A binder for this site faces a mixed chemical problem. The target, the phage tail assembly chaperone TAC from Paenibacillus, presents a mostly helical surface where greasy side chains lie beside amides and hydroxyls. Covering the former is generally favorable, while burying the latter without hydrogen-bond partners is costly. None of these binders has been made or assayed, and every structure and outcome is computed.

Target: MEIKLKVEGKDTTFTQGFISGLMFRRTLEIQKKFDGKIDETTLDAMVDYVVDLFDKQFNRDTFYRGVDARVLLPTITNCINEVVNGASDAVGTDPDAPNV

Starting nanobody: EVQLVESGGGLVQPGGSLRLSCAASGFPVRFNDMAWFRQAPGKEREGVSGIDALFGITYYADSVKGRFTISSDNAKNTVYLQMNSLRPEDTAVYYCARRSKGNYYTLDPAEYDYWGKGTLVTVSS

Folding the sequences together gives this model.
Amino acid sequence: MEIKLKVEGKDTTFTQGFISGLMFRRTLEIQKKFDGKIDETTLDAMVDYVVDLFDKQFNRDTFYRGVDARVLLPTITNCINEVVNGASDAVGTDPDAPNV
Amino acid sequence: EVQLVESGGGLVQPGGSLRLSCAASGFPVRFNDMAWFRQAPGKEREGVSGIDALFGITYYADSVKGRFTISSDNAKNTVYLQMNSLRPEDTAVYYCARRSKGNYYTLDPAEYDYWGKGTLVTVSS
């Protein structure tokens, strides 16, 4: 996945090719905790999720300063979408999976 | 597997109302941008309305603003299109679609990767 932020006046692309099981677990926590109402606290928590998803290559302040306000929310939604759909779209068969 | 199943189409008189449903499976509607498109005979597919169910953001083509309302029920994994004050020019096959990856709201059909089979809406006397 990737995100484009304006950093010090330049368009900068950050990439993440690895979504950890920890980040997937945190995505499920968003599903449980977020009730559809957004305020400063919930927005900050979702931005912190995005920062952690990109392995802290940027911080909260850099994210808020670098994202166009018109795409702030869909940028966050896309990150969550890629985690959720990436896991769901994965082939569910693992030939080395232990028997249950 | 991703599946989108539209229902609720039919024949209605001008000024009437219909509610379309899009039942989604294989992914959660809450975390995806979803939209309704329509295609009349001999015309290109055009965007009607979209929704980001996570943040509750809705957007509309100018031709349907004030008449159509998009909504979702995350518990049922379903997107709705309430169509009021229907006109003959609203006659089309209506499609539900899921957004491909992207960080902006759009009704460009090229930005959508999964489509239902459509449901026919006919507005006629």
């Amino acid at each position: 996945m990737e995100i484009k932020l304006k950093v010090e006046g330049k368009d900068t692309t950050f990439t993440q090719g690895f979504i950890s099981g920890l980040m997937f677990r945190r995505t499920l926590e968003i599903q449980k905790k977020f009730d559809g109402k957004i305020d400063e606290t919930t927005l900050d928590a979702m931005v912190d999720y995005v920062v952690d998803l990109f392995d802290k290559q940027f911080n909260r302040d850099t994210f808020y300063r670098g994202v166009d306000a018109r795409v702030l929310l869909p940028t966050i939604t896309n990150c969550i979408n890629e985690v959720v759909n990436g896991a769901s779209d994965a082939v569910g068969t693992d030939p080395d999976a232990p028997n249950v | 597997e991703v599946q989108l199943v539209e229902s609720g189409g039919g024949l209605v008189q001008p000024g009437g109302s219909l509610r379309l449903s899009c039942a989604a499976s294989g992914f959660p509607v809450r975390f995806n941008d979803m939209a309704w498109f329509r295609q009349a005979p001999g015309k290109e597919r055009e965007g009607v309305s979209g929704i980001d169910a996570l943040f509750g953001i809705t957007y509309y083509a100018d031709s349907v603003k004030g008449r159509f309302t998009i909504s979702s029920d995350n518990a049922k994994n379903t997107v709705y299109l309430q169509m009021n004050s229907l006109r003959p020019e609203d006659t089309a096959v209506y499609y539900c679609a899921r957004r491909s990856k992207g960080n902006y709201y759009t009704l460009d059909p090229a930005e959508y990767d999964y489509w239902g089979k459509g449901t026919l809406v006919t507005v006629s006397s």

Numbering runs sequentially along each chain, without an antibody scheme. All changes are in the binder, whose CDR1, CDR2 and CDR3 loops meet the target. Each step modifies the reference, the best design so far.

## Step 1: CDR2 and CDR3

What do D52G, G102W and Y104K do together?

Prediction: The variant underperforms in silico. In the reference, Asp52 hydrogen-bonds to target Thr77, the Gly102 backbone bonds to target Asn78, and Tyr104 grazes target Val71 and Pro74. The variant cannot be placed reliably, and no single change can be blamed.

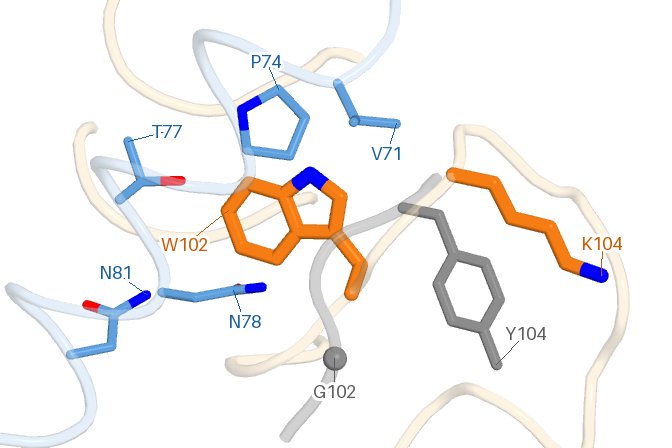
G102W and Y104K near target Pro74 and Asn78, with old side chains gray, new ones orange and target residues blue. Throughout, dashed lines are the polar contacts of just the one model drawn; the text counts only contacts that most of the models share.

## Step 2: Leucine at 52

How does D52L fare in CDR2?

Prediction: Predicted binding is weaker. Leucine is roughly aspartate's size but cannot hydrogen-bond to target Thr77 through its side chain. That may be why no dependable binding geometry emerges.

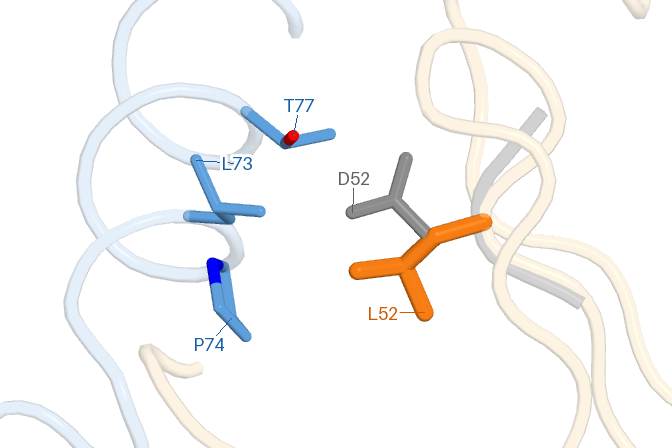
D52L beside target Leu73, Pro74 and Thr77.

## Step 3: Histidine at 28

What follows from P28H in CDR1?

Prediction: The two designs come out about level, so the reference stays. Pro28 rests against target Val84, whereas histidine only brushes target Gln31, and the binder shifts position.

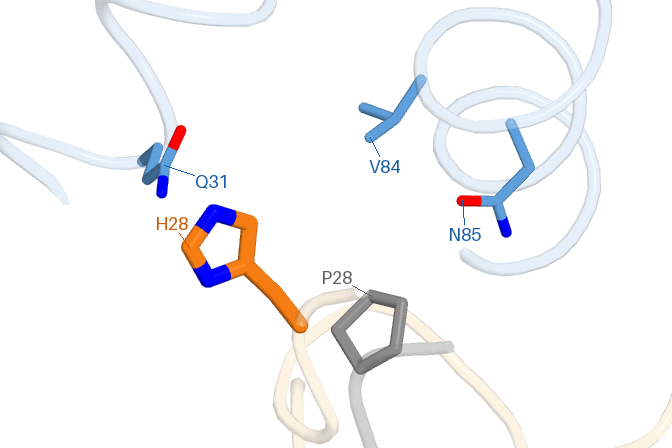
P28H near target Gln31 and Val84.

## Step 4: Histidine at 52

What is the effect of D52H?

Prediction: It comes out far behind in the prediction, with no trustworthy placement. Histidine can form hydrogen bonds, but its ring probably cannot reproduce aspartate's compact fit against target Thr77.

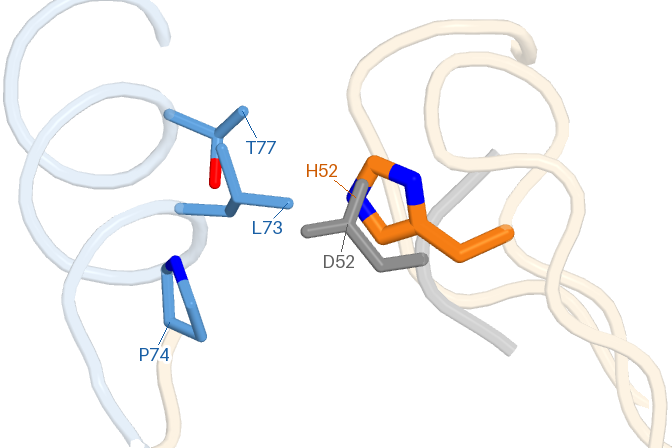
D52H beside target Pro74 and Thr77.

## Step 5: Tryptophan at 28

How does P28W compare?

Prediction: It outperforms the reference in silico and takes its place. Tryptophan keeps proline's contact with target Val84 and also reaches target Leu28 and Gln31. Its broad ring likely covers nonpolar surface that proline and histidine leave exposed.

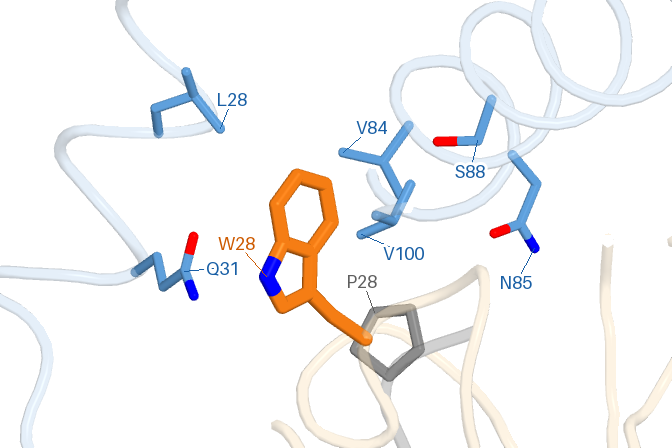
P28W among target Leu28, Gln31 and Val84.

## Step 6: Threonine at 31

What happens with F31T in CDR1?

Prediction: Predicted binding is much weaker. Phe31 nestles against target Gln31, Ile80 and Val84, while the threonine variant has no reliable pose. A short, polar side chain probably leaves this largely greasy patch unfilled.

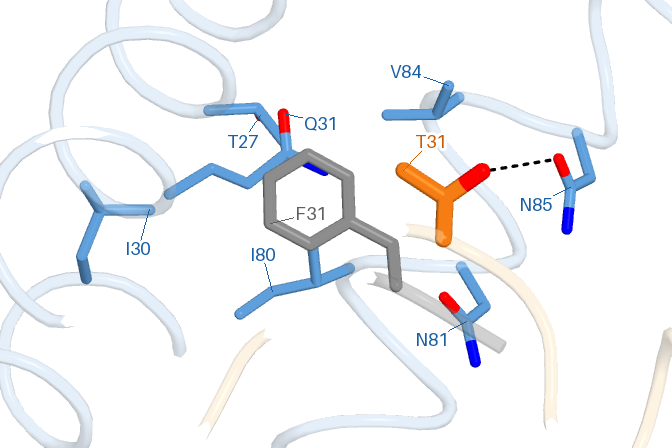
F31T facing target Gln31, Ile80 and Val84.

## Step 7: CDR2 and position 105

What about D52T, F55G, I57V and Y105W?

Prediction: The set comes out behind in the prediction, its placement uncertain. Besides replacing Asp52, it alters Ile57 on target Leu73 and Tyr105 on target Pro74. It also removes the Phe55 ring from target Phe34, Ile38, Leu73 and Ile76, a plausible but unisolated cause.

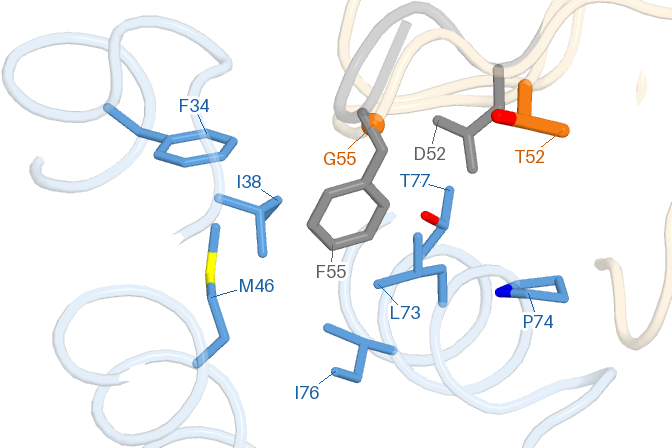
F55G and D52T, overlaid on the reference pose, near target Phe34, Leu73 and Thr77.

## Step 8: Histidine at 31

Where does F31H leave the design?

Prediction: It underperforms in silico, and no convincing complex is found. Histidine retains a ring but is polar, which suggests that target Ile80 and Val84 prefer a nonpolar neighbor.

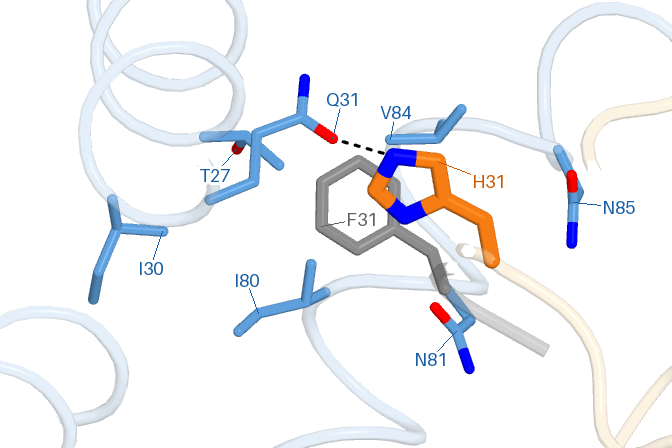
F31H facing target Ile80 and Val84.

## Step 9: Methionine at 33

What does D33M do in CDR1?

Prediction: Predicted binding is stronger, and this becomes the reference. Asp33 hardly reaches target Thr77, whereas methionine lies against both Thr77 and Pro74. A flexible, nonpolar chain presumably suits their carbon atoms better than a short, charged one.

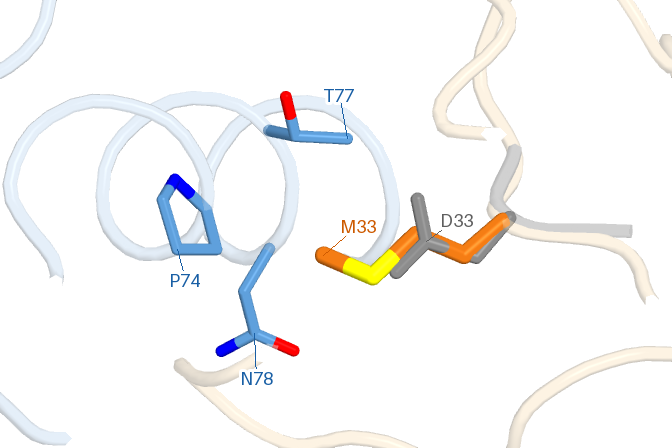
D33M beside target Pro74 and Thr77.

## Step 10: Histidine at 105

How does Y105H fare in CDR3?

Prediction: The variant falls far behind in the prediction. Both rings lean on target Pro74, so the contacts do not explain the drop. Tyrosine's larger face may stack better on proline.

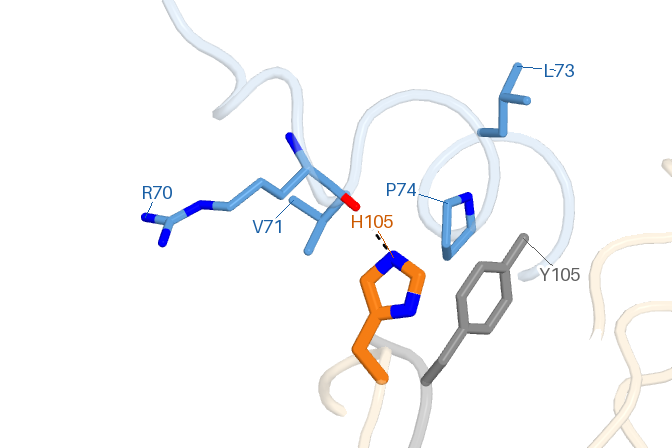
Y105H next to target Pro74.

## Step 11: Positions 32, 54, 55 and 102

What comes of N32D, L54Y, F55D and G102I?

Prediction: Together they underperform badly in silico, leaving the pose unresolved. In the reference, Asn32 bonds to target Asn81, Leu54 contacts target Phe34 and Thr77, and Gly102 bonds to target Asn78. Putting a charge in Phe55's hydrophobic cluster is likely costly, though any of the changes could contribute.

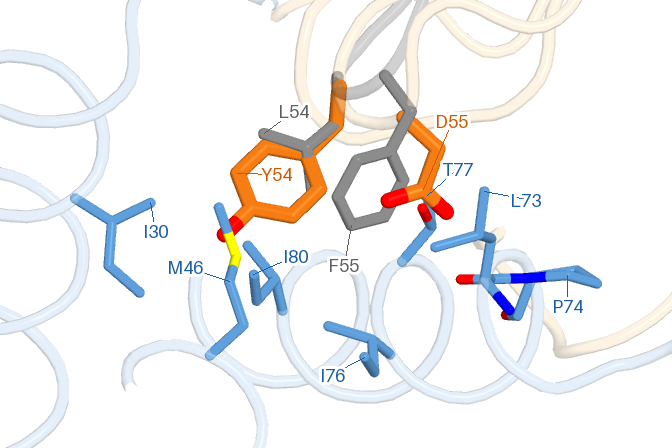
F55D and L54Y, overlaid on the reference pose, near target Met46, Leu73 and Ile76.

## Step 12: Positions 31, 32 and 104

How do F31M, N32Q and Y104N compare?

Prediction: They come out ahead in the prediction and are carried forward. Met31 preserves phenylalanine's contacts with target Thr27, Gln31, Ile80 and Val84, and its backbone bond to Asn81, consistent with a need for nonpolar bulk. Gln32 bonds to target Asn85 where Asn32 bonds to Asn81, and position 104 remains peripheral. Binder Met33 and Asn103 also gain contact with target Asn78. The credit cannot be divided.

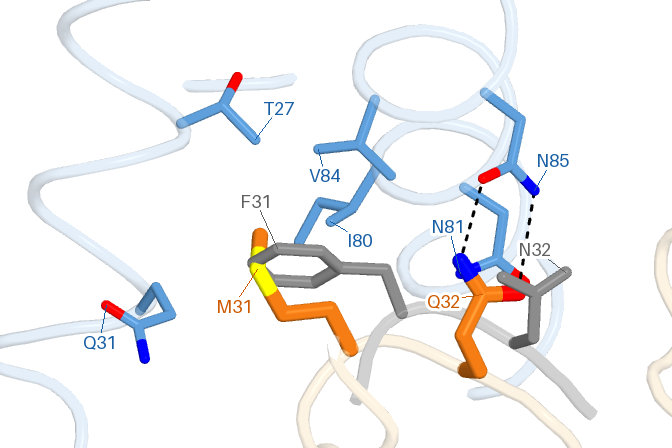
F31M and N32Q near target Ile80, Asn81, Val84 and Asn85.

## Step 13: Serine at 102

What does G102S do in CDR3?

Prediction: Predicted binding is far weaker, with no dependable pose. Gly102 bonds to target Asn78 through its backbone. Even a small side chain may crowd this spot or disfavor a loop shape that glycine allows.

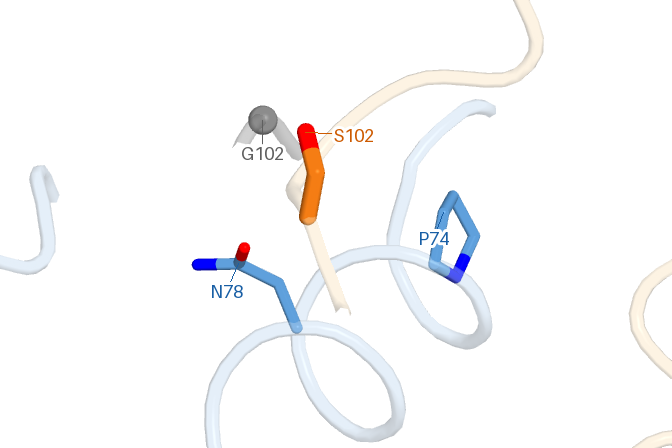
G102S, overlaid on the reference pose, near target Pro74 and Asn78.

## Step 14: CDR1 and position 103

What follows from W28P, Q32N, M33T and N103S?

Prediction: The combination trails far behind in silico. Pro28 touches target Val84 but gives up tryptophan's hold on target Leu28 and Gln31. Thr33 and Ser103 only skim the target, although Asn32 still bonds to target Asn85. Binder Met31 and Leu54 lose contact too. Undoing the gains at 28 and 33 is a likely contributor.

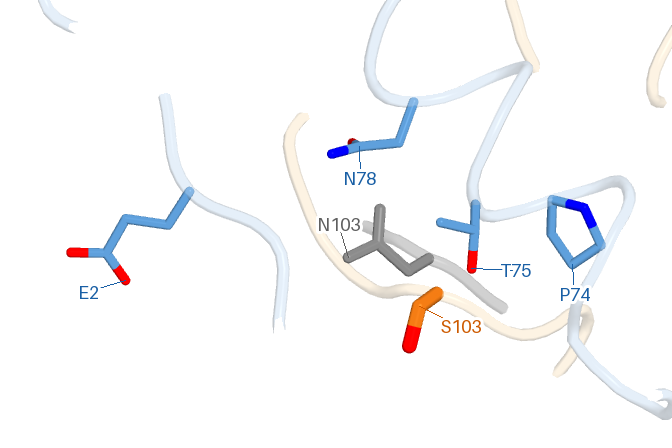
N103S near target Pro74, Thr75 and Asn78.

## Step 15: Positions 30, 53, 101 and 103

What about R30S, A53T, K101Q and N103S?

Prediction: This set outperforms in silico and becomes the reference. Ser30 bonds to target Gln31, replacing arginine's bonds to the backbone of target Gln31 and Phe34. Position 53 still has no steady partner, and Gln101 loosens lysine's contact with target Glu82. Ser103 stays against target Thr75 but drops the bond to Asn78. Binder Met31, Met33 and Phe55 also shed contact, so the interface does not explain the gain.

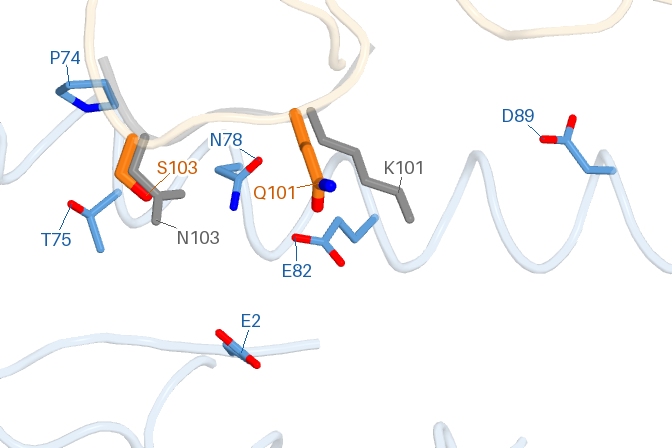
N103S and K101Q near target Thr75, Asn78 and Glu82.

## Step 16: Positions 28, 30, 102 and 103

How do W28R, S30H, G102Y and S103F fare?

Prediction: Predicted binding is much weaker, and the complex cannot be modelled reliably. Arginine replaces the ring lying on target Leu28, while rings replace small residues beside target Gln31, Asn78 and Thr75. Losing Gly102 could suffice, judging by step 13, but is not isolated here.

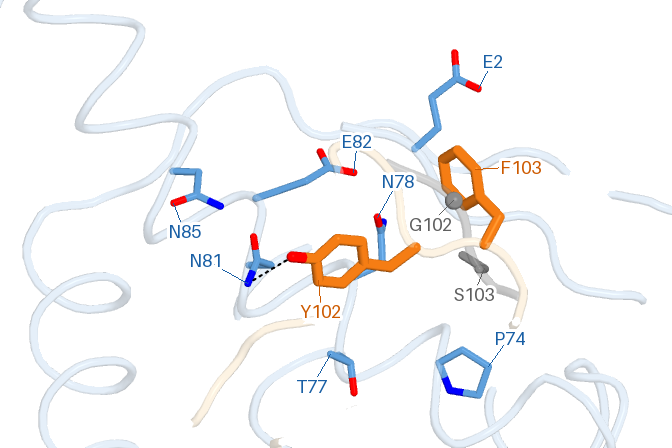
G102Y and S103F near target Pro74, Asn78 and Asn81.

## Step 17: Position 30 and CDR3

What do S30R, S100R, G102F and N104K do?

Prediction: They come out far behind in the prediction. Arg30 regains its bonds to the target backbone, while Arg100 and Lys104 make only glancing contact. Phe102 keeps the backbone bond to target Asn78 and spreads across Pro74, Thr77, Asn78 and Asn81. However, binder Gln32 loses target Asn85, Met33 loses Thr77, and Ser103 loses Thr75. The added bulk may displace these neighbors.

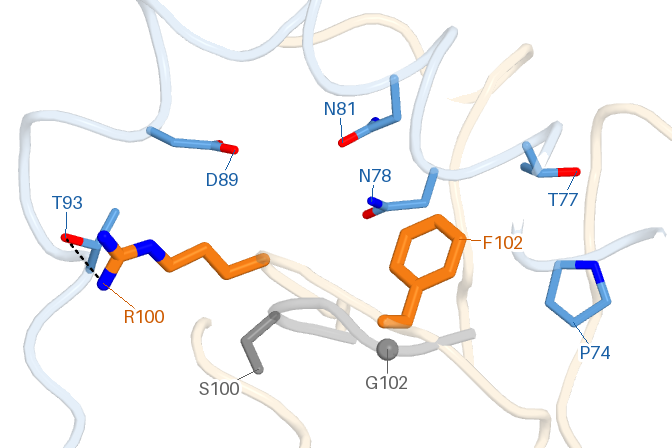
G102F and S100R near target Asn78, Asn81 and Asp89.

## Step 18: Asparagine at 26

What is the effect of G26N in CDR1?

Prediction: Predicted binding is essentially unchanged, and the reference stays. Gly26 just grazes target Ser88 and asparagine finds no lasting partner, as might be expected at the interface's edge.

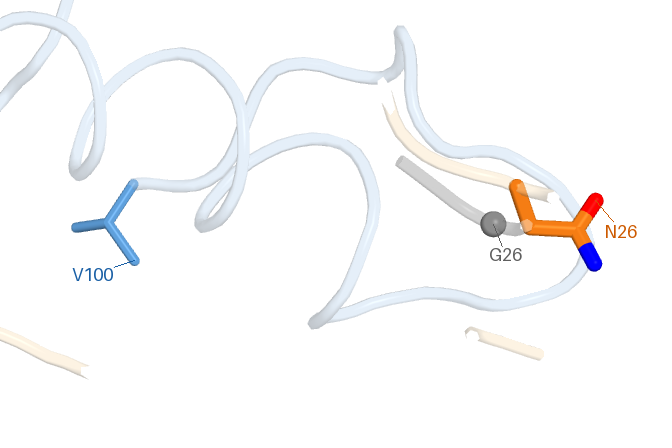
G26N with target Val100.

## The resulting design

The overall best is the step 15 design, which far outperforms the start in silico and has a confidently modelled interface. It carries P28W, R30S, F31M, N32Q, D33M, A53T, K101Q, N103S and Y104N.

Final nanobody: EVQLVESGGGLVQPGGSLRLSCAASGFWVSMQMMAWFRQAPGKEREGVSGIDTLFGITYYADSVKGRFTISSDNAKNTVYLQMNSLRPEDTAVYYCARRSQGSNYTLDPAEYDYWGKGTLVTVSS

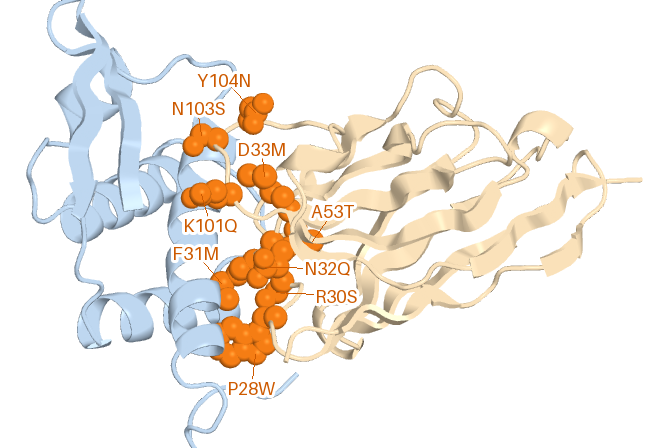
The final complex, with the target pale blue, the binder pale orange and side chains that differ from the start as orange spheres.

## What this target wants

In CDR1, the predictions favor nonpolar bulk: tryptophan at 28 against target Leu28 and Gln31, methionine or phenylalanine at 31 against target Ile80 and Val84, and methionine at 33 against target Pro74 and Thr77. Between them, an amide at 32 bonds to target Asn81 and Asn85.

In CDR2, they favor Asp52 for target Thr77. Leu54, Phe55 and Ile57 cover the greasy patch around target Phe34 and Leu73, though none is varied alone. In CDR3, they favor Gly102 beside target Asn78 and Tyr105 on target Pro74.

The predictions disfavor threonine or histidine at 31, histidine at 105, and every replacement tried for Asp52 or Gly102. Extra contact at one position is no guarantee of stronger predicted binding when neighbors lose theirs.